# Editing a minibinder against a Roizmanbacteria methyltransferase domain

The starting design was a helical minibinder of 86 residues that lay with its first helix across the target, a methylated-DNA-[protein]-cysteine S-methyltransferase DNA binding domain-containing protein from Candidatus Roizmanbacteria. All structures and outcomes described here were computed, and none was checked by experiment.

Target sequence: MKNEKEVEKQLLKLLEHIPKGKVTTYKILAEELNINNARFVGKMLHKNERPDMFPCHRVVRSDGSIAEGYAFGGRAAQIVLLKKEGVPFKASRVDISKALCILKHY

Starting design: QSEEEQEEFNANFGVIAIEFFRVVNAPPGKPKKIFKLKRKVFKILQKYDKETREEFVKRFLELGKKYPKMLKLLKEIIEEYEKENQ

The two are predicted to dock like this:
Amino acid sequence: MKNEKEVEKQLLKLLEHIPKGKVTTYKILAEELNINNARFVGKMLHKNERPDMFPCHRVVRSDGSIAEGYAFGGRAAQIVLLKKEGVPFKASRVDISKALCILKHY
Amino acid sequence: QSEEEQEEFNANFGVIAIEFFRVVNAPPGKPKKIFKLKRKVFKILQKYDKETREEFVKRFLELGKKYPKMLKLLKEIIEEYEKENQ
Repeated sequence: MKNEKEVEKQLLKLLEHIPKGKVTTYKILAEELNINNARFVGKMLHKNERPDMFPCHRVVRSDGSIAEGYAFGGRAAQIVLLKKEGVPFKASRVDISKALCILKHY
Repeated sequence: QSEEEQEEFNANFGVIAIEFFRVVNAPPGKPKKIFKLKRKVFKILQKYDKETREEFVKRFLELGKKYPKMLKLLKEIIEEYEKENQ
């Protein structure tokens, strides 16, 4: 089966391509990694040791909601970081229709 | 601490943690980034009571154990804060 460390490296490479002001979702990352478990993506994001290089705060749920467990200060920190970057919100959720980054080919 | 205070604490911790990573991993010769980080940290710490400041610093020291450059910079900032707020 897939080596967890190799999948983690691939995840970090995907994160590098999410620009400031944009987001992706756990579901999209799971699909790009060919894994069947978006929760596992969340687990791997929690291990991120370089959030300055690999912007894990730019990962949200498919409905634009913010998960509780962002490693560097939880939902409250993640919301503030996204708003500072200009990510559009619709009430308490990221406006996915405007903010979604397309992760194709790299 | 109230739920709202804990959320604000967590938000402040997260924002500052990311700024620390950006500063310590930036190319050399960026003293303005260090100064701006220091001012952000001071502004946050001045709003906290003593117990909350100690907890904030404690969490950052724990984070910094993995990251020697962050720990060094953190200690320098805390020392300067304590001198200016004696």

Along the binder's first helix, A11 and V15 rested against a helical part of the target, at A76 and V80. Binder I18 lay between target P51 and L81, while F13 and F21 both met target F72, a loop residue. Binder F21 also covered target P51 and D52, and binder N25 sat against R50 and hydrogen-bonded to D52. From other parts of the binder, Y67 reached target E49, and K40 stood near the similarly charged target K84.

Each design was made from the parent sequence, meaning the best one found up to that point, and was compared with it. Edits always refer to binder residues.

## The target's loops at F72 and E49

The first design carried F13R, replacing a ring on the first helix that lay against target F72. Predicted binding was reduced, and the edit was dropped. No reliable placement of the binder emerged, so the arginine's contacts could not be read. A flexible, charged side chain was probably a poor substitute for a broad nonpolar face beside F72.

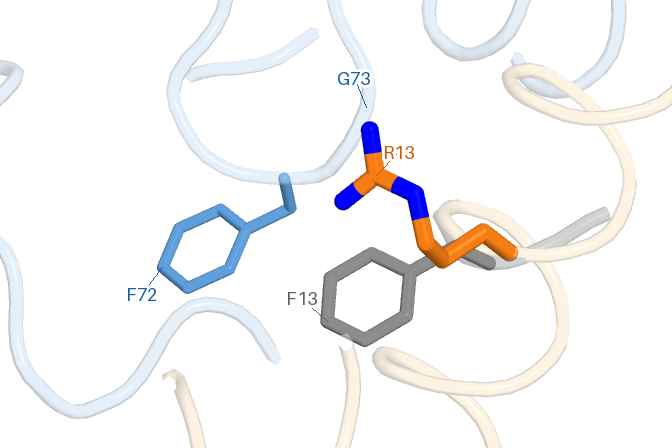
F13R is shown with target F72 and G73, with the old side chain in gray, the new one in orange and target residues in blue. Only one of the repeated predictions is pictured each time, with dashes for its possible hydrogen bonds; only those that persist from model to model count as bonds in the text.

Next came Y67H/E82K. Binder Y67, in a loop, had leaned on target E49, while E82 in the fourth helix had no lasting contact with the target. The result was a large predicted gain, and this design became the parent sequence. H67 only grazed E49, and K82 stayed clear of the target, so the contacts did not explain the gain. A smaller ring may have fitted the edge of the site better, or the added positive charge may have helped, but neither edit was tested alone.

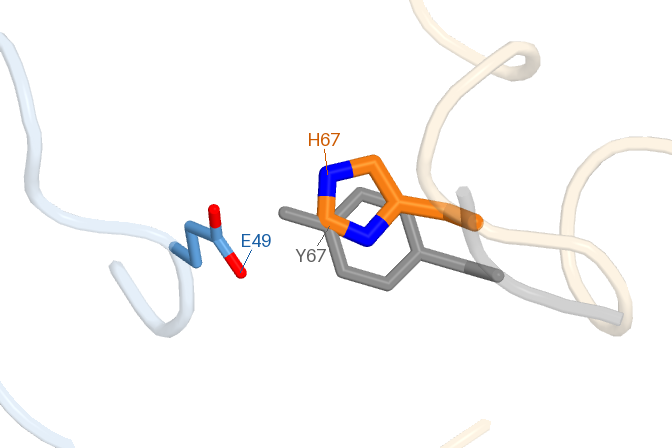
Y67H is shown beside target E49.

## The target's helical face

V15Y put a large aromatic residue where a compact valine on the first helix touched target V80 and K84 in the parent sequence. Predicted binding fell sharply, and the valine stayed. The tyrosine still reached K84 but no longer met V80. Where two helices lie close together, a long side chain may have to swing outward, giving up the surface that a short one covered.

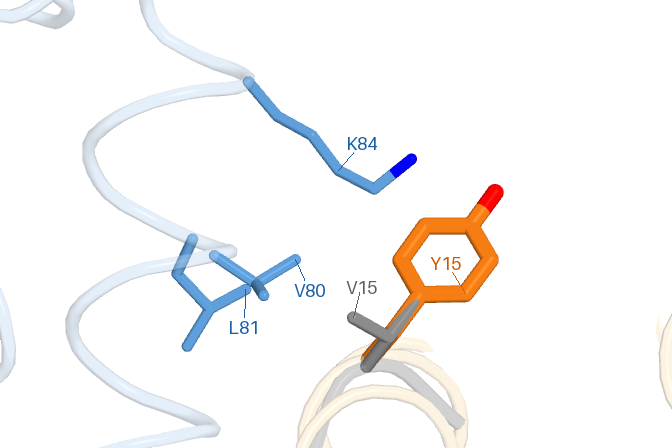
V15Y is shown with target V80, L81 and K84.

## Around target E49, R50 and D52

K66D reversed a charge on the binder's third helix, where the lysine had lightly brushed target E49. This brought a predicted loss and was not kept. The aspartate made no consistent contact with the target. Even a loosely placed lysine can be attracted to a nearby glutamate, and an acidic replacement could have turned that attraction into repulsion.

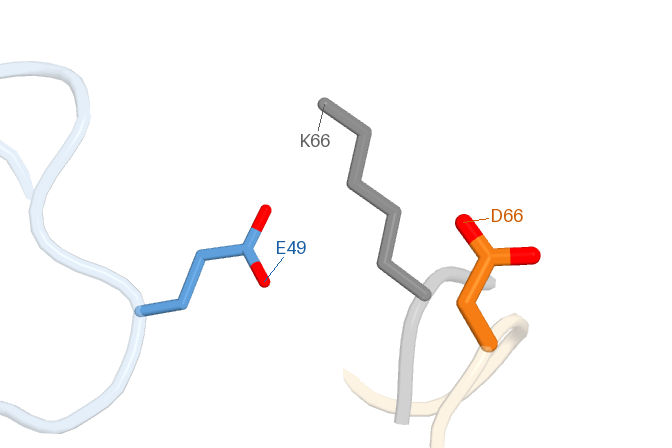
K66D is shown near target E49.

With N25Y, the edit fell on a first-helix asparagine that lay against target R50 and hydrogen-bonded to D52. Predicted binding was essentially unchanged, so the parent sequence kept N25. The tyrosine retained the R50 contact without the hydrogen bond. Either that bond contributed little, or the ring's contact with the arginine made up for it.

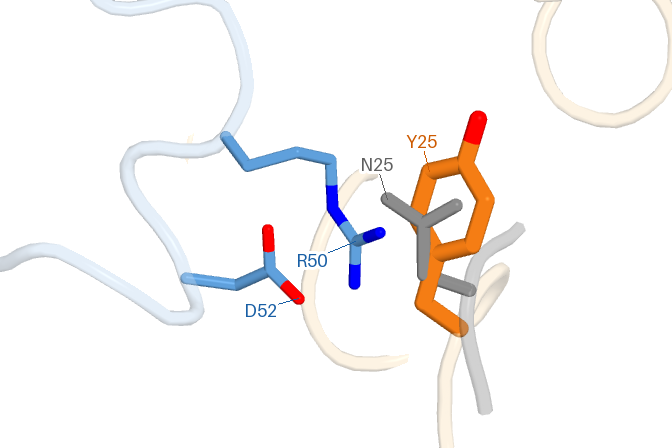
N25Y is shown with target R50 and D52.

## The binder's third helix

F60L exchanged one hydrophobic residue for a smaller one at a position that did not regularly touch the target. Predicted binding improved, and the edit joined the parent sequence. L60 made no regular target contact either, leaving no direct explanation at the interface. The leucine may have altered how the binder's own helices fitted together, and with that the surface they presented.

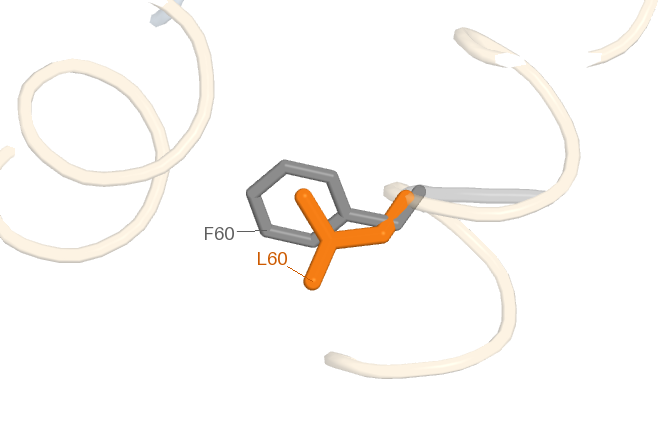
F60L is shown with no target residue near enough to be drawn.

## The first helix and its neighbors

E7F/F21I changed two widely separated sites on the first helix. Binder E7 had just reached target A76, whereas F21 had spanned P51, D52 and F72. The pair produced a predicted loss and was discarded. F7 gained a hold on A76 and V80, but I21 kept only P51 and D52. The unedited binder N25 also lost its contact and hydrogen bond with D52. A plausible reading is that isoleucine was too short to bridge the two target loops, although the edits were not separated.

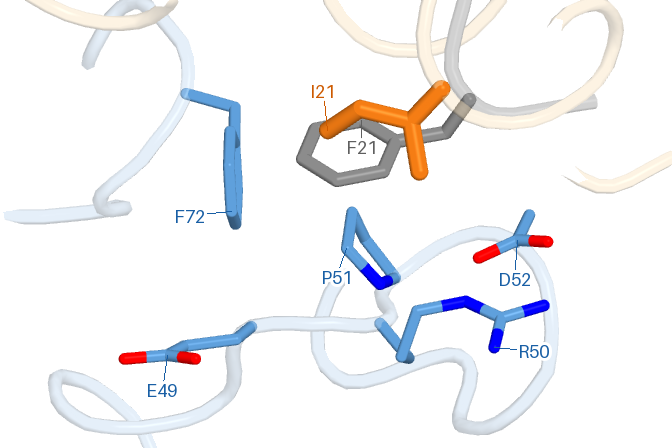
F21I is shown with target E49, R50, P51, D52 and F72.

In N25R/H67N, the asparagine being replaced had touched target R50 and D52 and hydrogen-bonded to the latter, and the histidine had skimmed E49. A large predicted loss followed, leaving the parent sequence as it was. R25 hydrogen-bonded to the backbone of target D52 and met M53, but it also brought its positive charge close to R50. N67 had no persistent target contact, and binder I18 slipped away from F72. Charge repulsion or removal of the histidine could each have contributed, and the new hydrogen bond evidently did not compensate.

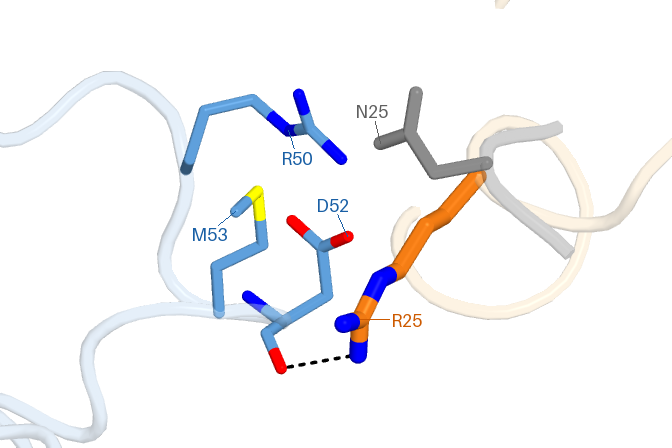
N25R is shown with target R50, D52 and M53.

A11I/I18E altered two nonpolar residues on the first helix. Binder A11 had sat against target A76, and I18 had nestled among P51, F72 and L81. Predicted binding was greatly reduced, and neither edit was retained. The complex could not be modelled with confidence. Burying a glutamate among nonpolar groups would cost it favorable interactions with water, and isoleucine may have crowded the space filled by alanine. Either could account for the result.

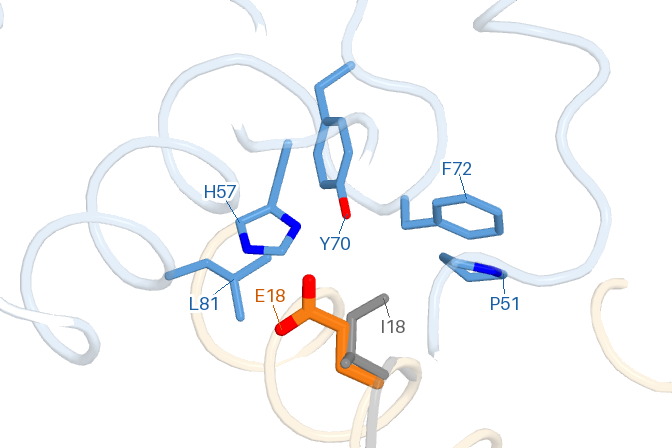
I18E, with the variant laid onto the earlier design's pose, is shown among target P51, H57, Y70, F72 and L81.

N25L/H67R returned to the asparagine beside target R50 and D52 and the histidine at the fringe of E49. This combination gave a large predicted loss and was set aside. L25 touched R50 and made a backbone hydrogen bond with it, but no longer engaged D52. R67 only brushed E49, despite their opposite charges. N25Y had given up the D52 hydrogen bond without a predicted cost, so that bond alone was an unlikely explanation. Both paired designs at positions 25 and 67 had removed H67, which hinted that the histidine mattered without establishing it.

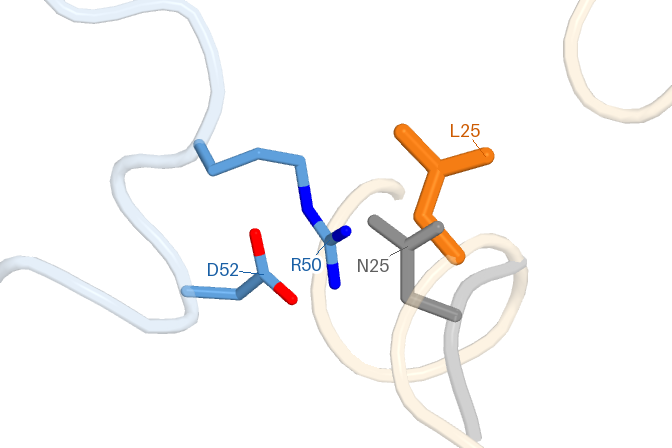
N25L is shown with target R50 and D52.

The design R22D/L63W involved the first and third helices. Binder R22 had formed a salt bridge with target E85 while lying near the positive R58, and binder L63 had rested on target F72. Predicted binding dropped steeply, so both original residues remained. No trustworthy bound arrangement was obtained. Aspartate would have removed the salt bridge and placed a negative charge near target D52 and E85, while tryptophan might have been too bulky beside F72. Their separate effects were unknown.

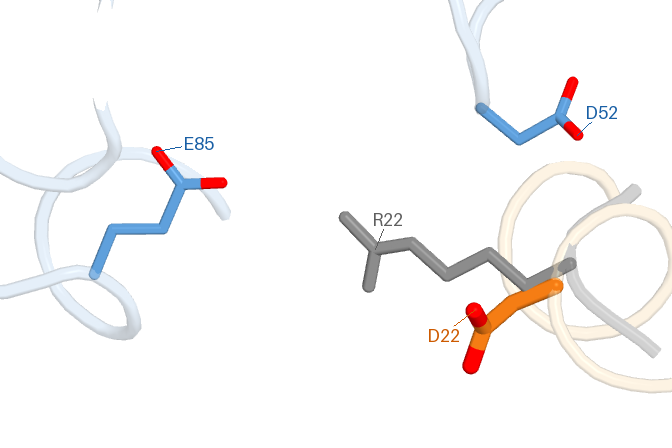
R22D is shown with target D52 and E85.

I18L/E19D made two conservative changes side by side on the first helix. Binder I18 had contacted target P51, F72 and L81, and E19 had no stable partner on the target. There was a predicted gain, and both edits entered the parent sequence. L18 kept P51 and L81 but not F72, D19 stayed off the target, and binder R22 newly settled against D52. Leucine preserves nonpolar character with a different shape and generally suits helices better than isoleucine, so it may have eased the local fit. A contribution from D19 could not be excluded.

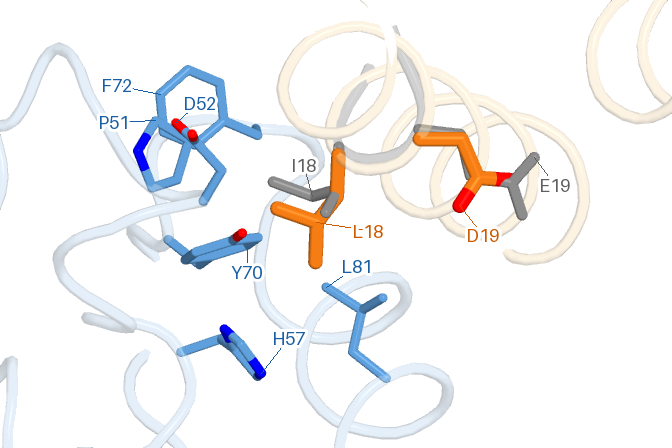
I18L/E19D is shown with target P51, D52, H57, Y70, F72 and L81.

F13L/F21H replaced both first-helix phenylalanines that met target F72, of which F21 also covered P51 and D52. The predicted loss was large, and the design went no further. L13 made only faint contact with F72, and H21 kept P51 and D52 but lost F72. Elsewhere, binder V15 shifted from target K84 to V80 and L81, and H67 moved more firmly onto E49. Those new contacts did not offset the change. Together with the earlier edits at positions 13 and 21, this suggested that large nonpolar rings were important for holding F72.

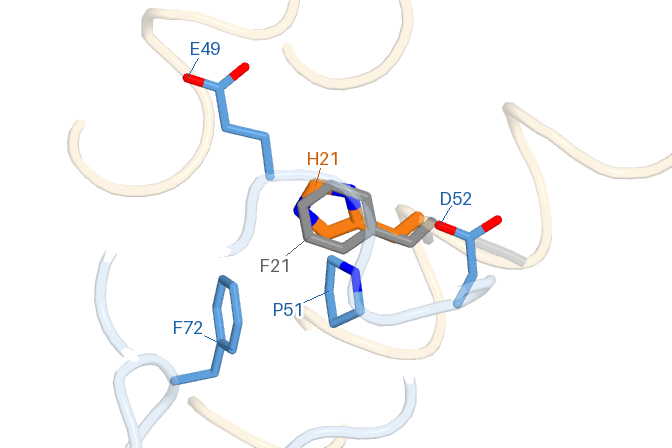
F21H is shown with target E49, P51, D52 and F72.

## The rim of the interface and beyond

R39K swapped one positive residue for another in the second helix, at a position with no sustained target contact. It made no appreciable difference to predicted binding and was not adopted. The lysine also stayed away from the target, so both the charge and the interface contacts at this position were as before.

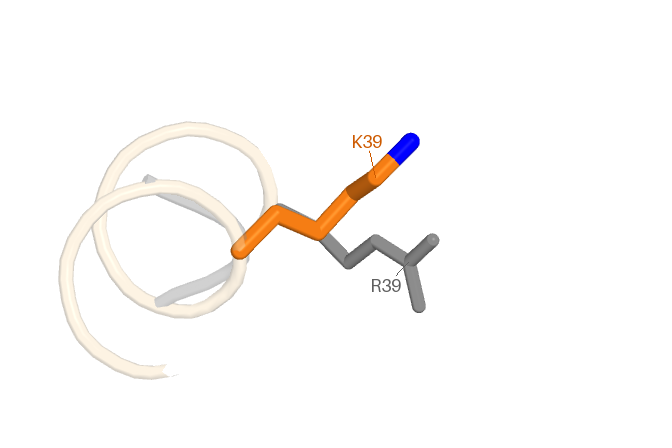
R39K is shown with no target residue within drawing range.

E7A/E80K removed two acidic side chains. Binder E7 now lay against target A76, while E80 in the fourth helix had no regular target partner. Predicted binding held about level, and the parent sequence was retained. A7 kept a slight touch with A76, and K80 found no partner. Unless the edits cancelled out, the contact at position 7 was worth little, and extra positive charge was not helpful in itself.

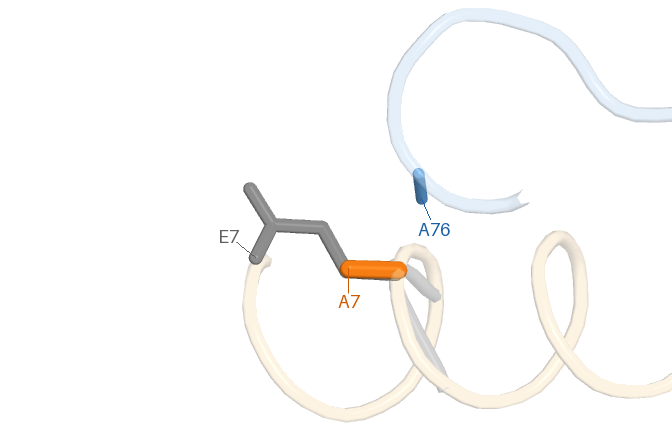
E7A is shown beside target A76.

V57I/K58R made conservative changes at two third-helix positions, neither in dependable contact with the target. Once again predicted binding was unchanged, and the edits were left out. I57 and R58 of the binder likewise remained outside the interface, where their similar chemistry probably disturbed little.

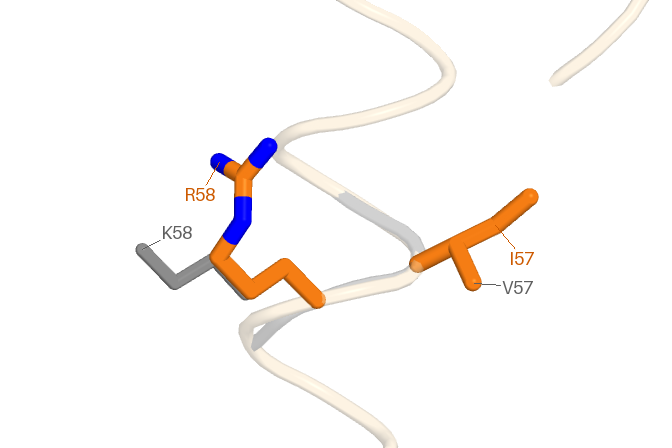
V57I/K58R is shown with no target residue close enough to appear.

## What the target wants from a binder

The best design carried I18L/E19D/F60L/Y67H/E82K. It had a confidently modelled interface and a large predicted gain over the starting design.

Final design: QSEEEQEEFNANFGVIALDFFRVVNAPPGKPKKIFKLKRKVFKILQKYDKETREEFVKRLLELGKKHPKMLKLLKEIIEEYKKENQ

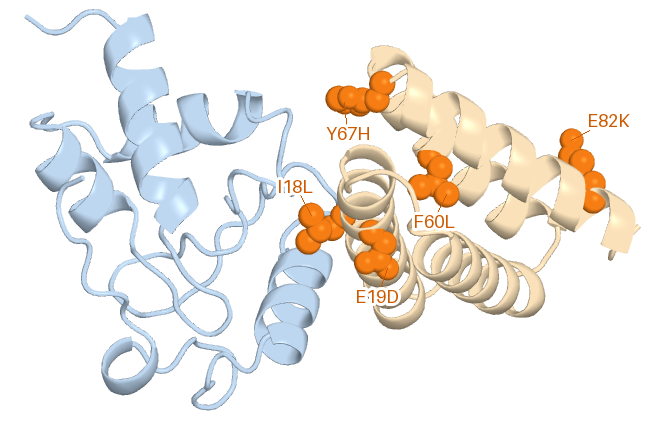
The whole final complex is shown with the target in pale blue, the binder in pale orange and side chains that differ from the start as orange spheres.

The predictions favored a helix that joins the target's loops to its helical face through closely fitted nonpolar side chains. Target F72 appeared central, met by binder F13, F21 and L63 and by a backbone-to-backbone hydrogen bond from G14. Phenylalanine was preferred at positions 13 and 21, since every design replacing either had reduced predicted binding. Position 18 suited an aliphatic residue between target P51 and L81, with leucine in the best design. Compact residues suited the target's helical face, with binder A11 against A76 and V80, and V15 against K84.

Around this center, the predictions favored keeping binder R22 for its salt bridge to target E85, and K66 and H67 near target E49, though only K66 was tested alone against the residue now in place. Position 25, beside target R50 and D52, accepted asparagine or tyrosine. The changes to avoid were bulk at position 15, charge at position 13 and an acid at position 66. Paired edits also argued, less directly, against acids at positions 18 and 22, arginine at 25 and larger residues at 11 and 63. Positions away from the target were often indifferent, but the predicted gain from F60L showed that they were still worth exploring.